User: A tryptophan sits in a loop of lachrymatory factor synthase from Aristolochia, at a site that also includes a helix and proline-rich loops. I have a 77-residue minibinder to consider against this target.

The target sequence is: MAEKLAVAKWEGKASAKVLGVSADQIWSLLRDFAAIHKWIPNLDSSDIIEGESEKIGCVRFNAGPPLPGSQDPSYAKEKLIGMDPGHRSFTYQVLDNNIGFDYYVGTITVSPDGDDACTIHWSYEAEPMQGWTNEQILEYVALEVETMAKRMGEALKAE

The starting binder is: SALEEAFAYARLIKDDDGDSEGKREAVSILREVNPPQLSIVLEFRAELFDDEDAKRAAEKLREDGDPEEALEILEEN

The predicted pose of the binder on its target:
């Protein structure tokens, strides 16, 4: 019954293509829940602090450098709330953090584009964040998925 | 908004290749965002376009917390 009618509805989706690698290759990197710091900027570390990696209910603690003007490292705890290896997809929810999220759920999915290319999709659902607009969050997510595609593609091709 | 224009900098300033007028225009836009947002934009620019000036500016901003010094790196180069 609890339609979240009072909950503001920011949502969006961005994607990036990776040439020369398969969806399974990208998924093998992406499914390692505590390796996210390798693939997106502004993270120094990611560690499982609750549960077991790749199991629903596990929580990763992501930490990055202090924001300018702050002495405290940036951080976010993120819980794995959905995992579908058959569709190369997982869903996470941001919990305790000091970077401004009140409610944010992200889903990352990898779809094949034949045998040697794939597309990474990153979608989100969130409540409005003070100081931002939904368009700005979408652009930020678009930049994150593009960075992920670049870094993962480079890492896989270097093997 | 200033942030939206700054994200456009992260993506599109490549058309101002070596052009000091384009860099000054981009810097004037970047001066209007707050330091955390500026840090985000510079990191993306450094990453996506291998922009050494953006990388140095981002590092300077992290070290000193002074956006004017970081922006000077962009203007001077």
């Amino acid at each position: 019954m609890a339609e979240k009618l009072a909950v503001a509805k920011w949502e969006g989706k961005a994607s990036a293509k990776v040439l020369g690698v398969s969806a399974d290759q990208i998924w093998s990197l992406l499914r390692d829940f505590a390796a996210i710091h390798k693939w997106i900027p502004n993270l120094d570390s990611s560690d499982i602090i609750e549960g077991e990696s790749e199991k629903i209910g596990c929580v990763r603690f992501n930490a990055g450098p202090p924001l300018p003007g702050s002495q405290d490292p940036s951080y976010a705890k993120e819980k794995l709330i959905g995992m579908d290896p058959g569709h190369r997809s997982f869903t996470y929810q941001v919990l305790d953090n000091n970077i401004g999220f009140d409610y944010y759920v992200g889903t990352i999915t990898v779809s094949p584009d034949g045998d040697d290319a794939c597309t990474i999709h990153w979608s989100y659902e969130a409540e409005p964040m003070q100081g931002w607009t939904n368009e700005q969050i979408l652009e930020y997510v678009a930049l994150e998925v593009e960075t992920m595609a670049k870094r993962m593609g480079e890492a896989l091709k270097a093997e | 908004s200033a942030l939206e224009e700054a994200f456009a900098y992260a993506r599109l300033i490549k058309d101002d290749d070596g052009d000091s007028e384009g860099k000054r225009e981009a810097v004037s836009i970047l001066r209007e965002v707050n330091p955390p947002q500026l840090s985000i934009v510079l990191e993306f620019r450094a990453e996506l376009f291998d922009d050494e000036d953006a990388k140095r500016a981002a590092e300077k901003l992290r070290e000193d917390g002074d956006p004017e010094e970081a922006l000077e790196i962009l203007e001077e180069n």

Model: Every structure and outcome here is a computational prediction, and none comes from an assay. Replacements are always in the binder, and each variant is compared with the current lead, initially the starting design.

User: What do p.Glu47Lys and p.Arg62Glu do to the strength of the complex?

Model: They are predicted to weaken it. These charge reversals fall in the binder's third and fourth helices. Neither this variant nor the starting design docks convincingly, so contacts cannot explain the difference.

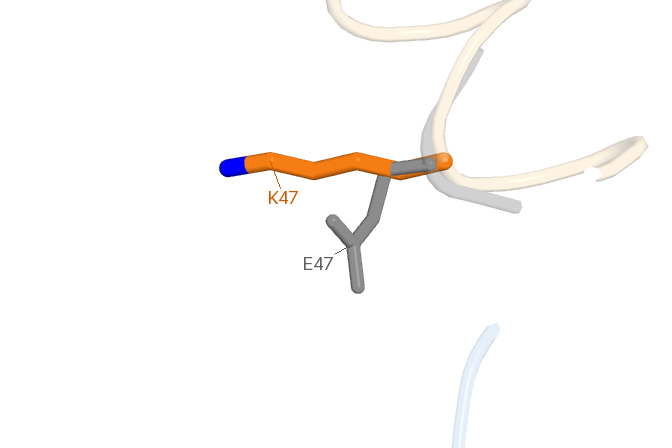
The p.Glu47Lys site, with the old binder laid onto the new pose and no target residue near enough to draw; close-ups show old side chains in gray, new ones in orange and target residues in blue. Each close-up shows one of several predicted models, with close polar atoms joined by dashes; a bond that most other predictions lack is treated as absent in the text.

User: Any binding penalty from p.Pro35Val and p.Ile40Phe?

Model: Yes, a predicted penalty. The third helix loses a rigid proline and gains an aromatic ring, but placement on the target stays uncertain, leaving the cause open.

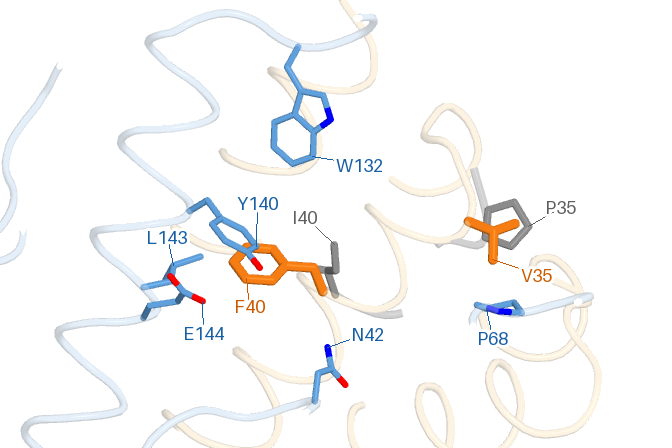
p.Ile40Phe and p.Pro35Val, with target Asn42, Pro68, Trp132 and Tyr140.

User: Say we engineer in p.Leu3Ser, p.Pro35Tyr, p.Glu43His and p.Phe44Leu. Gain, loss, or no real change?

Model: A loss in predicted binding. The first helix gives up a hydrophobic side chain and the third changes considerably, yet there is still no reliable interface to interpret.

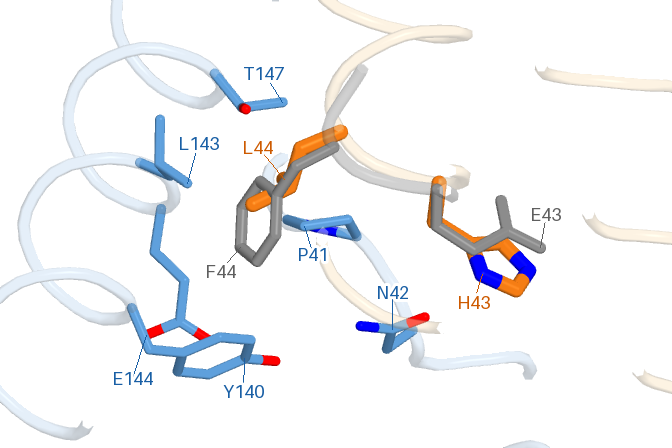
p.Phe44Leu and p.Glu43His, with target Pro41, Asn42, Leu143 and Thr147.

User: Do p.Leu3Met and p.Leu61Met make this a better binder?

Model: No, a worse one in the prediction. Branched leucines in the first and fourth helices become flexible methionines, and the docking remains too uncertain to say why that hurts. The starting design is still the current lead.

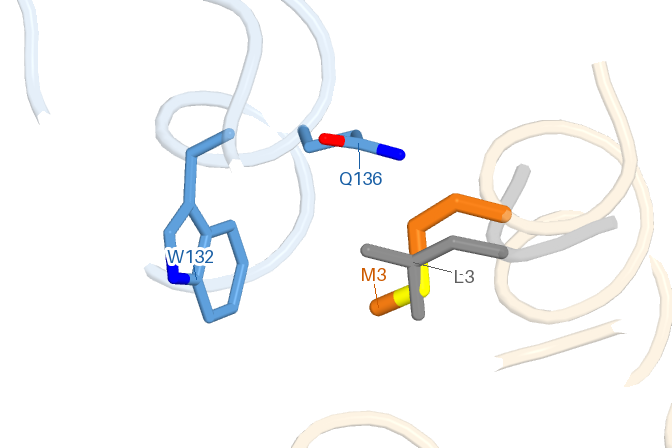
p.Leu3Met, with target Trp132 and Gln136.

User: How do p.Phe44His and p.Glu47Ala affect the complex?

Model: They are predicted to strengthen it, and a credible pose appears. In the binder's third helix, His44 nestles against target Pro41, Leu143, Glu144 and Thr147, while the backbone of Ala47 hydrogen-bonds to target Lys150. A ring with polar atoms plausibly suits this partly hydrophobic, partly polar patch, though the two replacements cannot be credited separately. Both carry forward.

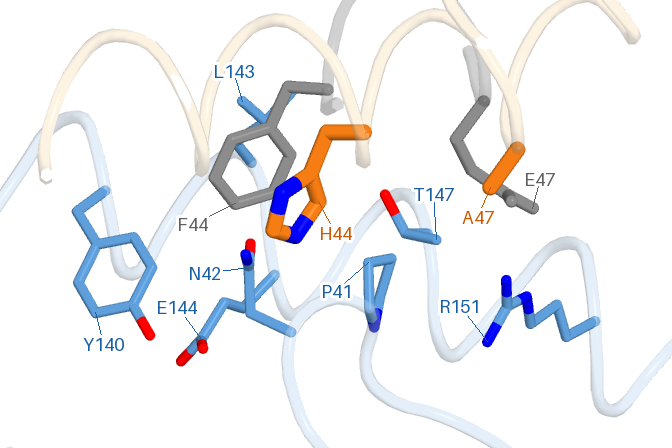
p.Phe44His and p.Glu47Ala, with target Pro41, Leu143, Glu144 and Thr147.

User: Is there a binding penalty for p.Pro36Gln and p.Glu43Val?

Model: None; the prediction is a bonus. Binder Pro36 touches target Leu67 and Pro68, whereas Gln36 keeps only Leu67. Binder Val43 gives up the glutamate's hydrogen bond to the backbone of target Asn42 but rests on both Asn42 and Pro41. Binder Ser39 loses its bond to Asn42, while His44 gains bonds to Asn42 and target Thr147. A compact valine may help the helix settle here. This becomes the current lead.

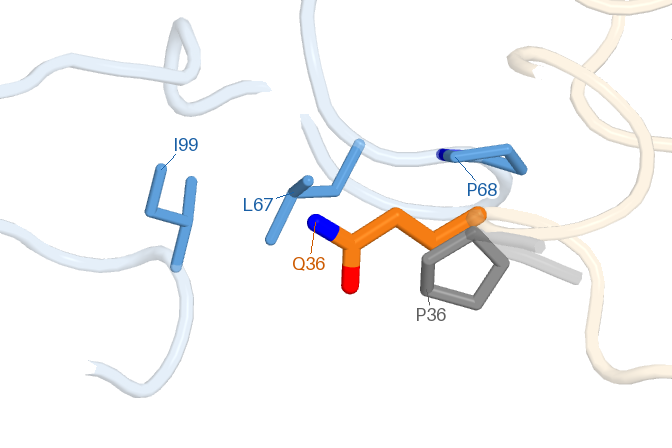
p.Pro36Gln, with target Leu67, Pro68 and Ile99.

User: Suppose we introduce p.Glu4Leu, p.Arg11Ile and p.His44Ser. Gain, loss, or no real change?

Model: A large predicted loss, with no dependable pose left. In the lead, binder Arg11 lies on target Leu143 and forms a salt bridge with Glu146, which isoleucine cannot do. Serine is too short to cover the patch under binder His44. Those losses probably outweigh any relief from removing binder Glu4 near the like-charged target Glu135.

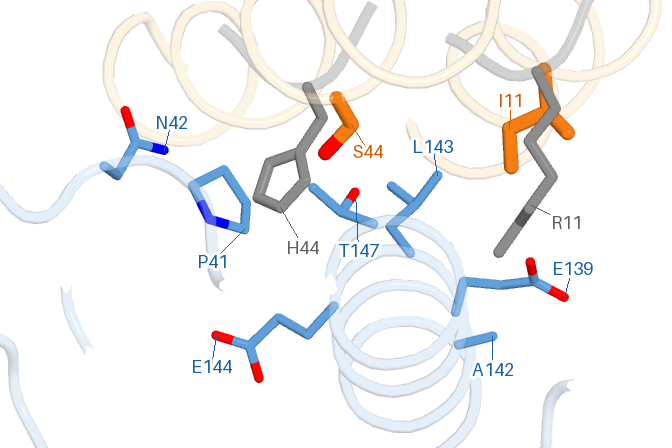
p.His44Ser and p.Arg11Ile, with target Pro41, Asn42, Leu143 and Thr147.

User: Would p.Leu3His, p.Val43Phe, p.Leu48Glu and p.Gly65Val improve the binder?

Model: No, it is predicted to be far worse, and it no longer docks reliably. Binder Leu3 normally packs against target Trp132 and Gln136, and binder Leu48 against target Glu146 and Thr147, where an added acid could be repelled. Phenylalanine may crowd target Pro41 and Asn42, and the binder's loop glycine, which grazes target Pro68 and Gly69, becomes less flexible. Any of these could contribute.

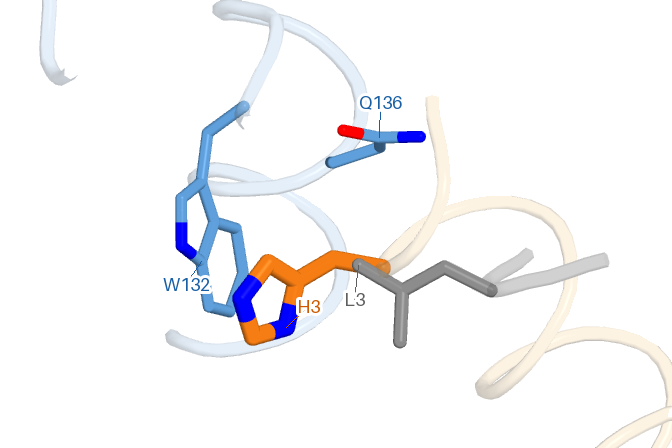
p.Leu3His, with the variant laid onto the earlier design's pose beside target Trp132 and Gln136.

User: What do p.Glu4Arg and p.Gly65Ser do to binding strength?

Model: Nothing notable in the prediction. Binder Arg4 turns the repulsion with target Glu135 into a salt bridge, and binder Ser65 meets target Pro68 and hydrogen-bonds to the Gly69 backbone. However, binder Phe7 leaves target Leu143, and binder His44 loses its bond to target Asn42 and its packing on Thr147. Gains and losses may cancel, and the current lead stays.

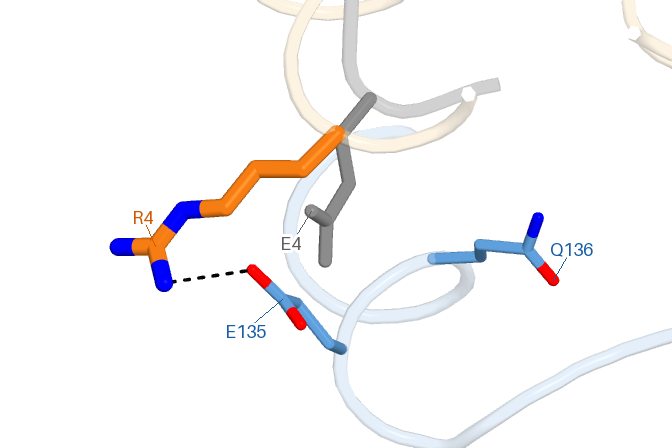
p.Glu4Arg, with target Glu135 and Gln136.

User: Any penalty from p.Leu3Ala, p.Phe7Lys and p.Leu61Lys?

Model: Yes, a heavy predicted penalty, and the pose becomes unreliable. In the lead, binder Phe7 spans target Trp132, Glu139, Tyr140 and Leu143, with binder Leu3 also on Trp132 and binder Leu61 on target Pro68. Shrinking one hydrophobic side chain and charging the others probably strips away packing on both sides of the site.

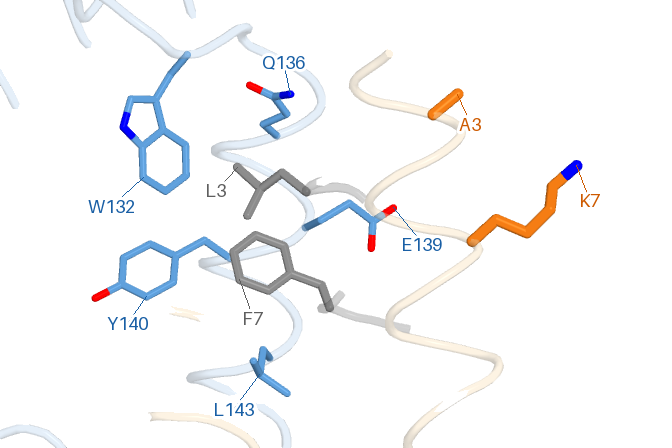
p.Phe7Lys and p.Leu3Ala, with the variant laid onto the earlier design's pose beside target Trp132, Tyr140 and Leu143.

User: With p.Glu4Gln and p.Phe7Asp, is it gain, loss, or no real change?

Model: A predicted loss. Neither new residue keeps a consistent contact with the target. Binder Ser39 picks up target Pro68 and binder Leu48 shifts from target Thr147 to Lys150, while the hydrogen bonds from binder His44 to Thr147 and Ala47 to Lys150 disappear. Losing the phenylalanine is the likelier cause, since aspartate cannot cover a hydrophobic surface and would face target Glu139.

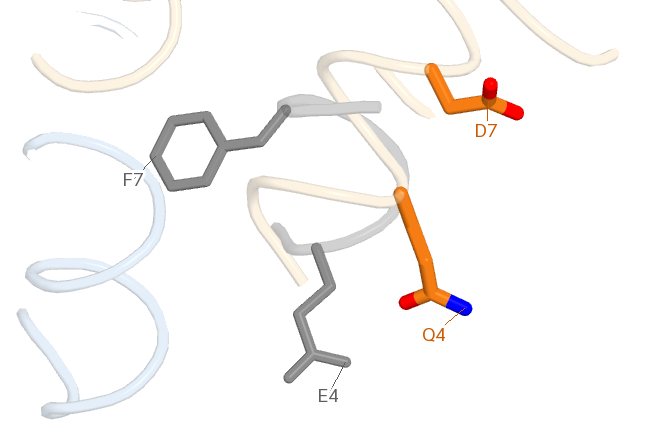
p.Phe7Asp and p.Glu4Gln, with the old binder laid onto the new pose and no target residue near enough to draw.

User: Do p.Glu4Met and p.Ala47Met make a better binder?

Model: No, it is predicted to be about the same. Binder Met4 replaces the charge repulsion with packing on target Glu135, Gln136 and Glu139. Binder Met47 keeps target Pro41 and reaches Thr147 and Arg151, but loses the backbone bond to Lys150. Binder His44 switches a hydrogen bond from target Asn42 to Glu144, Phe7 adds target Gln136, and Gln36 leaves target Leu67. Extra bulk seems only to redistribute contacts, so the lead is unchanged.

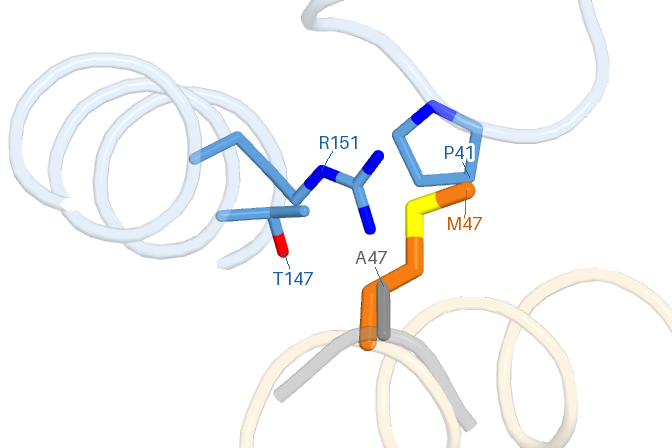
p.Ala47Met, with target Pro41, Thr147 and Arg151.

User: What happens to the complex with p.Glu4Ala, p.His44Tyr and p.Arg62Ala?

Model: It is predicted to strengthen. Binder Ala4 sheds the unfavorable charge and touches target Glu139. Binder Tyr44 lacks the histidine's hydrogen bonds but lies across target Pro41, Asn42, Leu143 and Thr147.

Binder Ala62 gives up the arginine's salt bridge with target Asp44 and its contact with Pro65. It instead meets target Pro66 and forms backbone-to-backbone hydrogen bonds with Gly69 and Ser70, suggesting a closer fit to that loop. Binder Ser39 gains target Pro68, while binder Ala47 and Leu48 let go of target Lys150 and Glu146, respectively. All three replacements enter the current lead, their individual shares unknown.

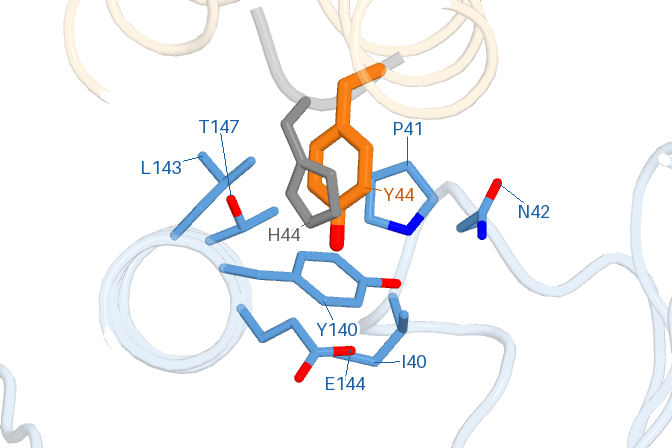
p.His44Tyr, with target Pro41, Asn42, Leu143 and Thr147.

User: Do p.Ile13Pro, p.Val33Leu, p.Asp53Thr and p.Asp64Thr carry a binding penalty?

Model: No, they bring a predicted bonus, which the contacts do not explain. Binder loop positions 13 and 33 and fourth-helix position 53 have no lasting target contact before or after, and position 64 only brushes target Gly69 either way. An effect on the binder's own fold or charge is possible. All four carry forward.

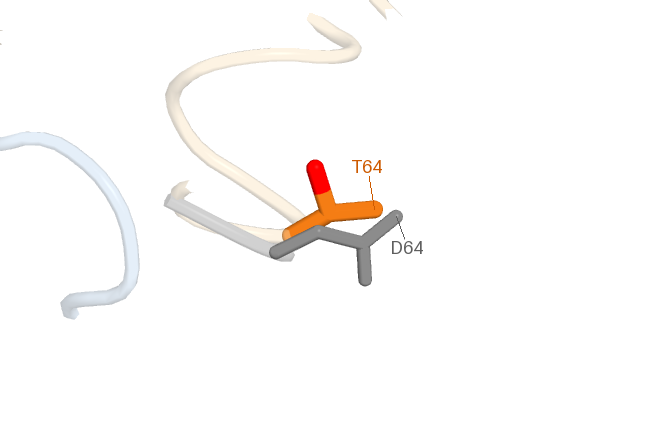
p.Asp64Thr, with no target residue near enough to draw.

User: Say we add p.Gln37Glu and p.Ala62Trp. Gain, loss, or no real change?

Model: A large loss in predicted binding. Binder Gln37 packs against target Trp132 and hydrogen-bonds to Gln136, whereas glutamate only skims them and Gly131. Binder Trp62 adds target Pro65 while keeping Pro66 and the Gly69 backbone bond, and binder Val43 gains target Pro41.

Meanwhile, binder Asn34 loses its hydrogen bond to the backbone of target Gly131, and binder Gln36 loses those to target Trp132 and the Ile99 backbone. The new charge may disrupt this polar network, or the bulky ring may shift the binder off it. The current lead stays.

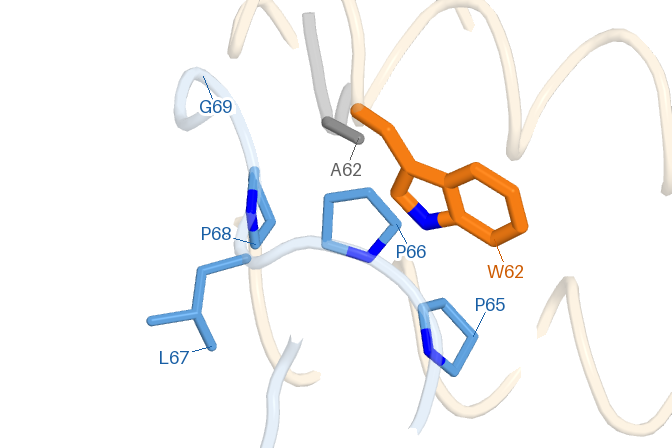
p.Ala62Trp, with target Pro65, Pro66 and Gly69.

User: Do p.Leu12Ala and p.Leu71Ile make it a better binder?

Model: Yes, by the prediction. The positions lie in a binder loop and the fifth helix, and neither steadily touches the target before or after, so any benefit is presumably indirect. Both are kept.

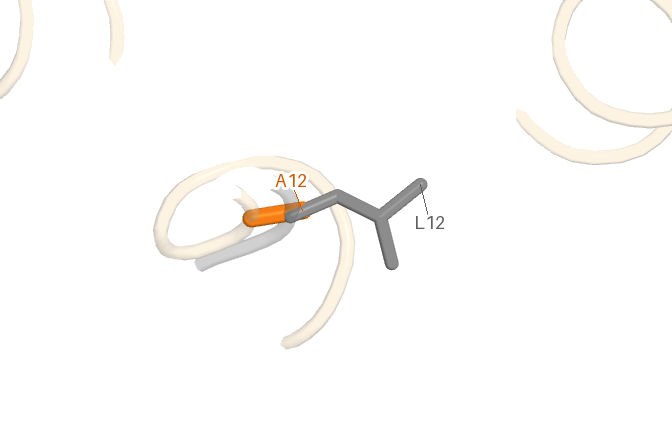
p.Leu12Ala, with no target residue near enough to draw.

User: Which design comes out best, and what does this target want?

Model: That last variant is the best, with a confidently modelled interface and far better predicted binding than the start.

Its sequence is: SALAEAFAYARAPKDDDGDSEGKREAVSILRELNPQQLSIVLVYRAALFDDETAKRAAEKLAETGDPEEAIEILEEN

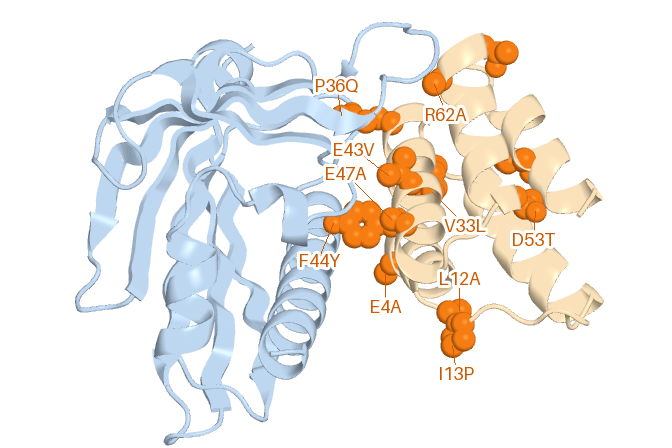
The whole final complex, with the target in pale blue, the binder in pale orange and side chains that differ from the start as orange spheres.

The predictions favor hydrophobic binder residues over the patch formed by target Trp132, Tyr140 and Leu143, supplied by Leu3, Phe7 and Ile40, with Arg11 also resting on Leu143. Beside them, the neutral amides of binder Asn34, Gln36 and Gln37 hydrogen-bond to target Gly131, Ile99, Trp132 and Gln136.

Around target Pro41 and Asn42, they favor a ring with a polar group at binder position 44, ultimately tyrosine, and compact Val43 and Ala47. Against the target loop from Pro66 to Ser70, binder Pro35, Ser39, Leu61 and a small Ala62 provide packing, with the latter two adding backbone hydrogen bonds.

Because replacements come in groups, each warning is an inference. The predictions argue against charge at binder positions 7, 37, 48 and 61, polar or small residues at 3, a tiny side chain at 44, and bulky aromatics at 43 and 62. They give little reason to chase extra salt bridges or bulk at the expense of the central packing and hydrogen bonds.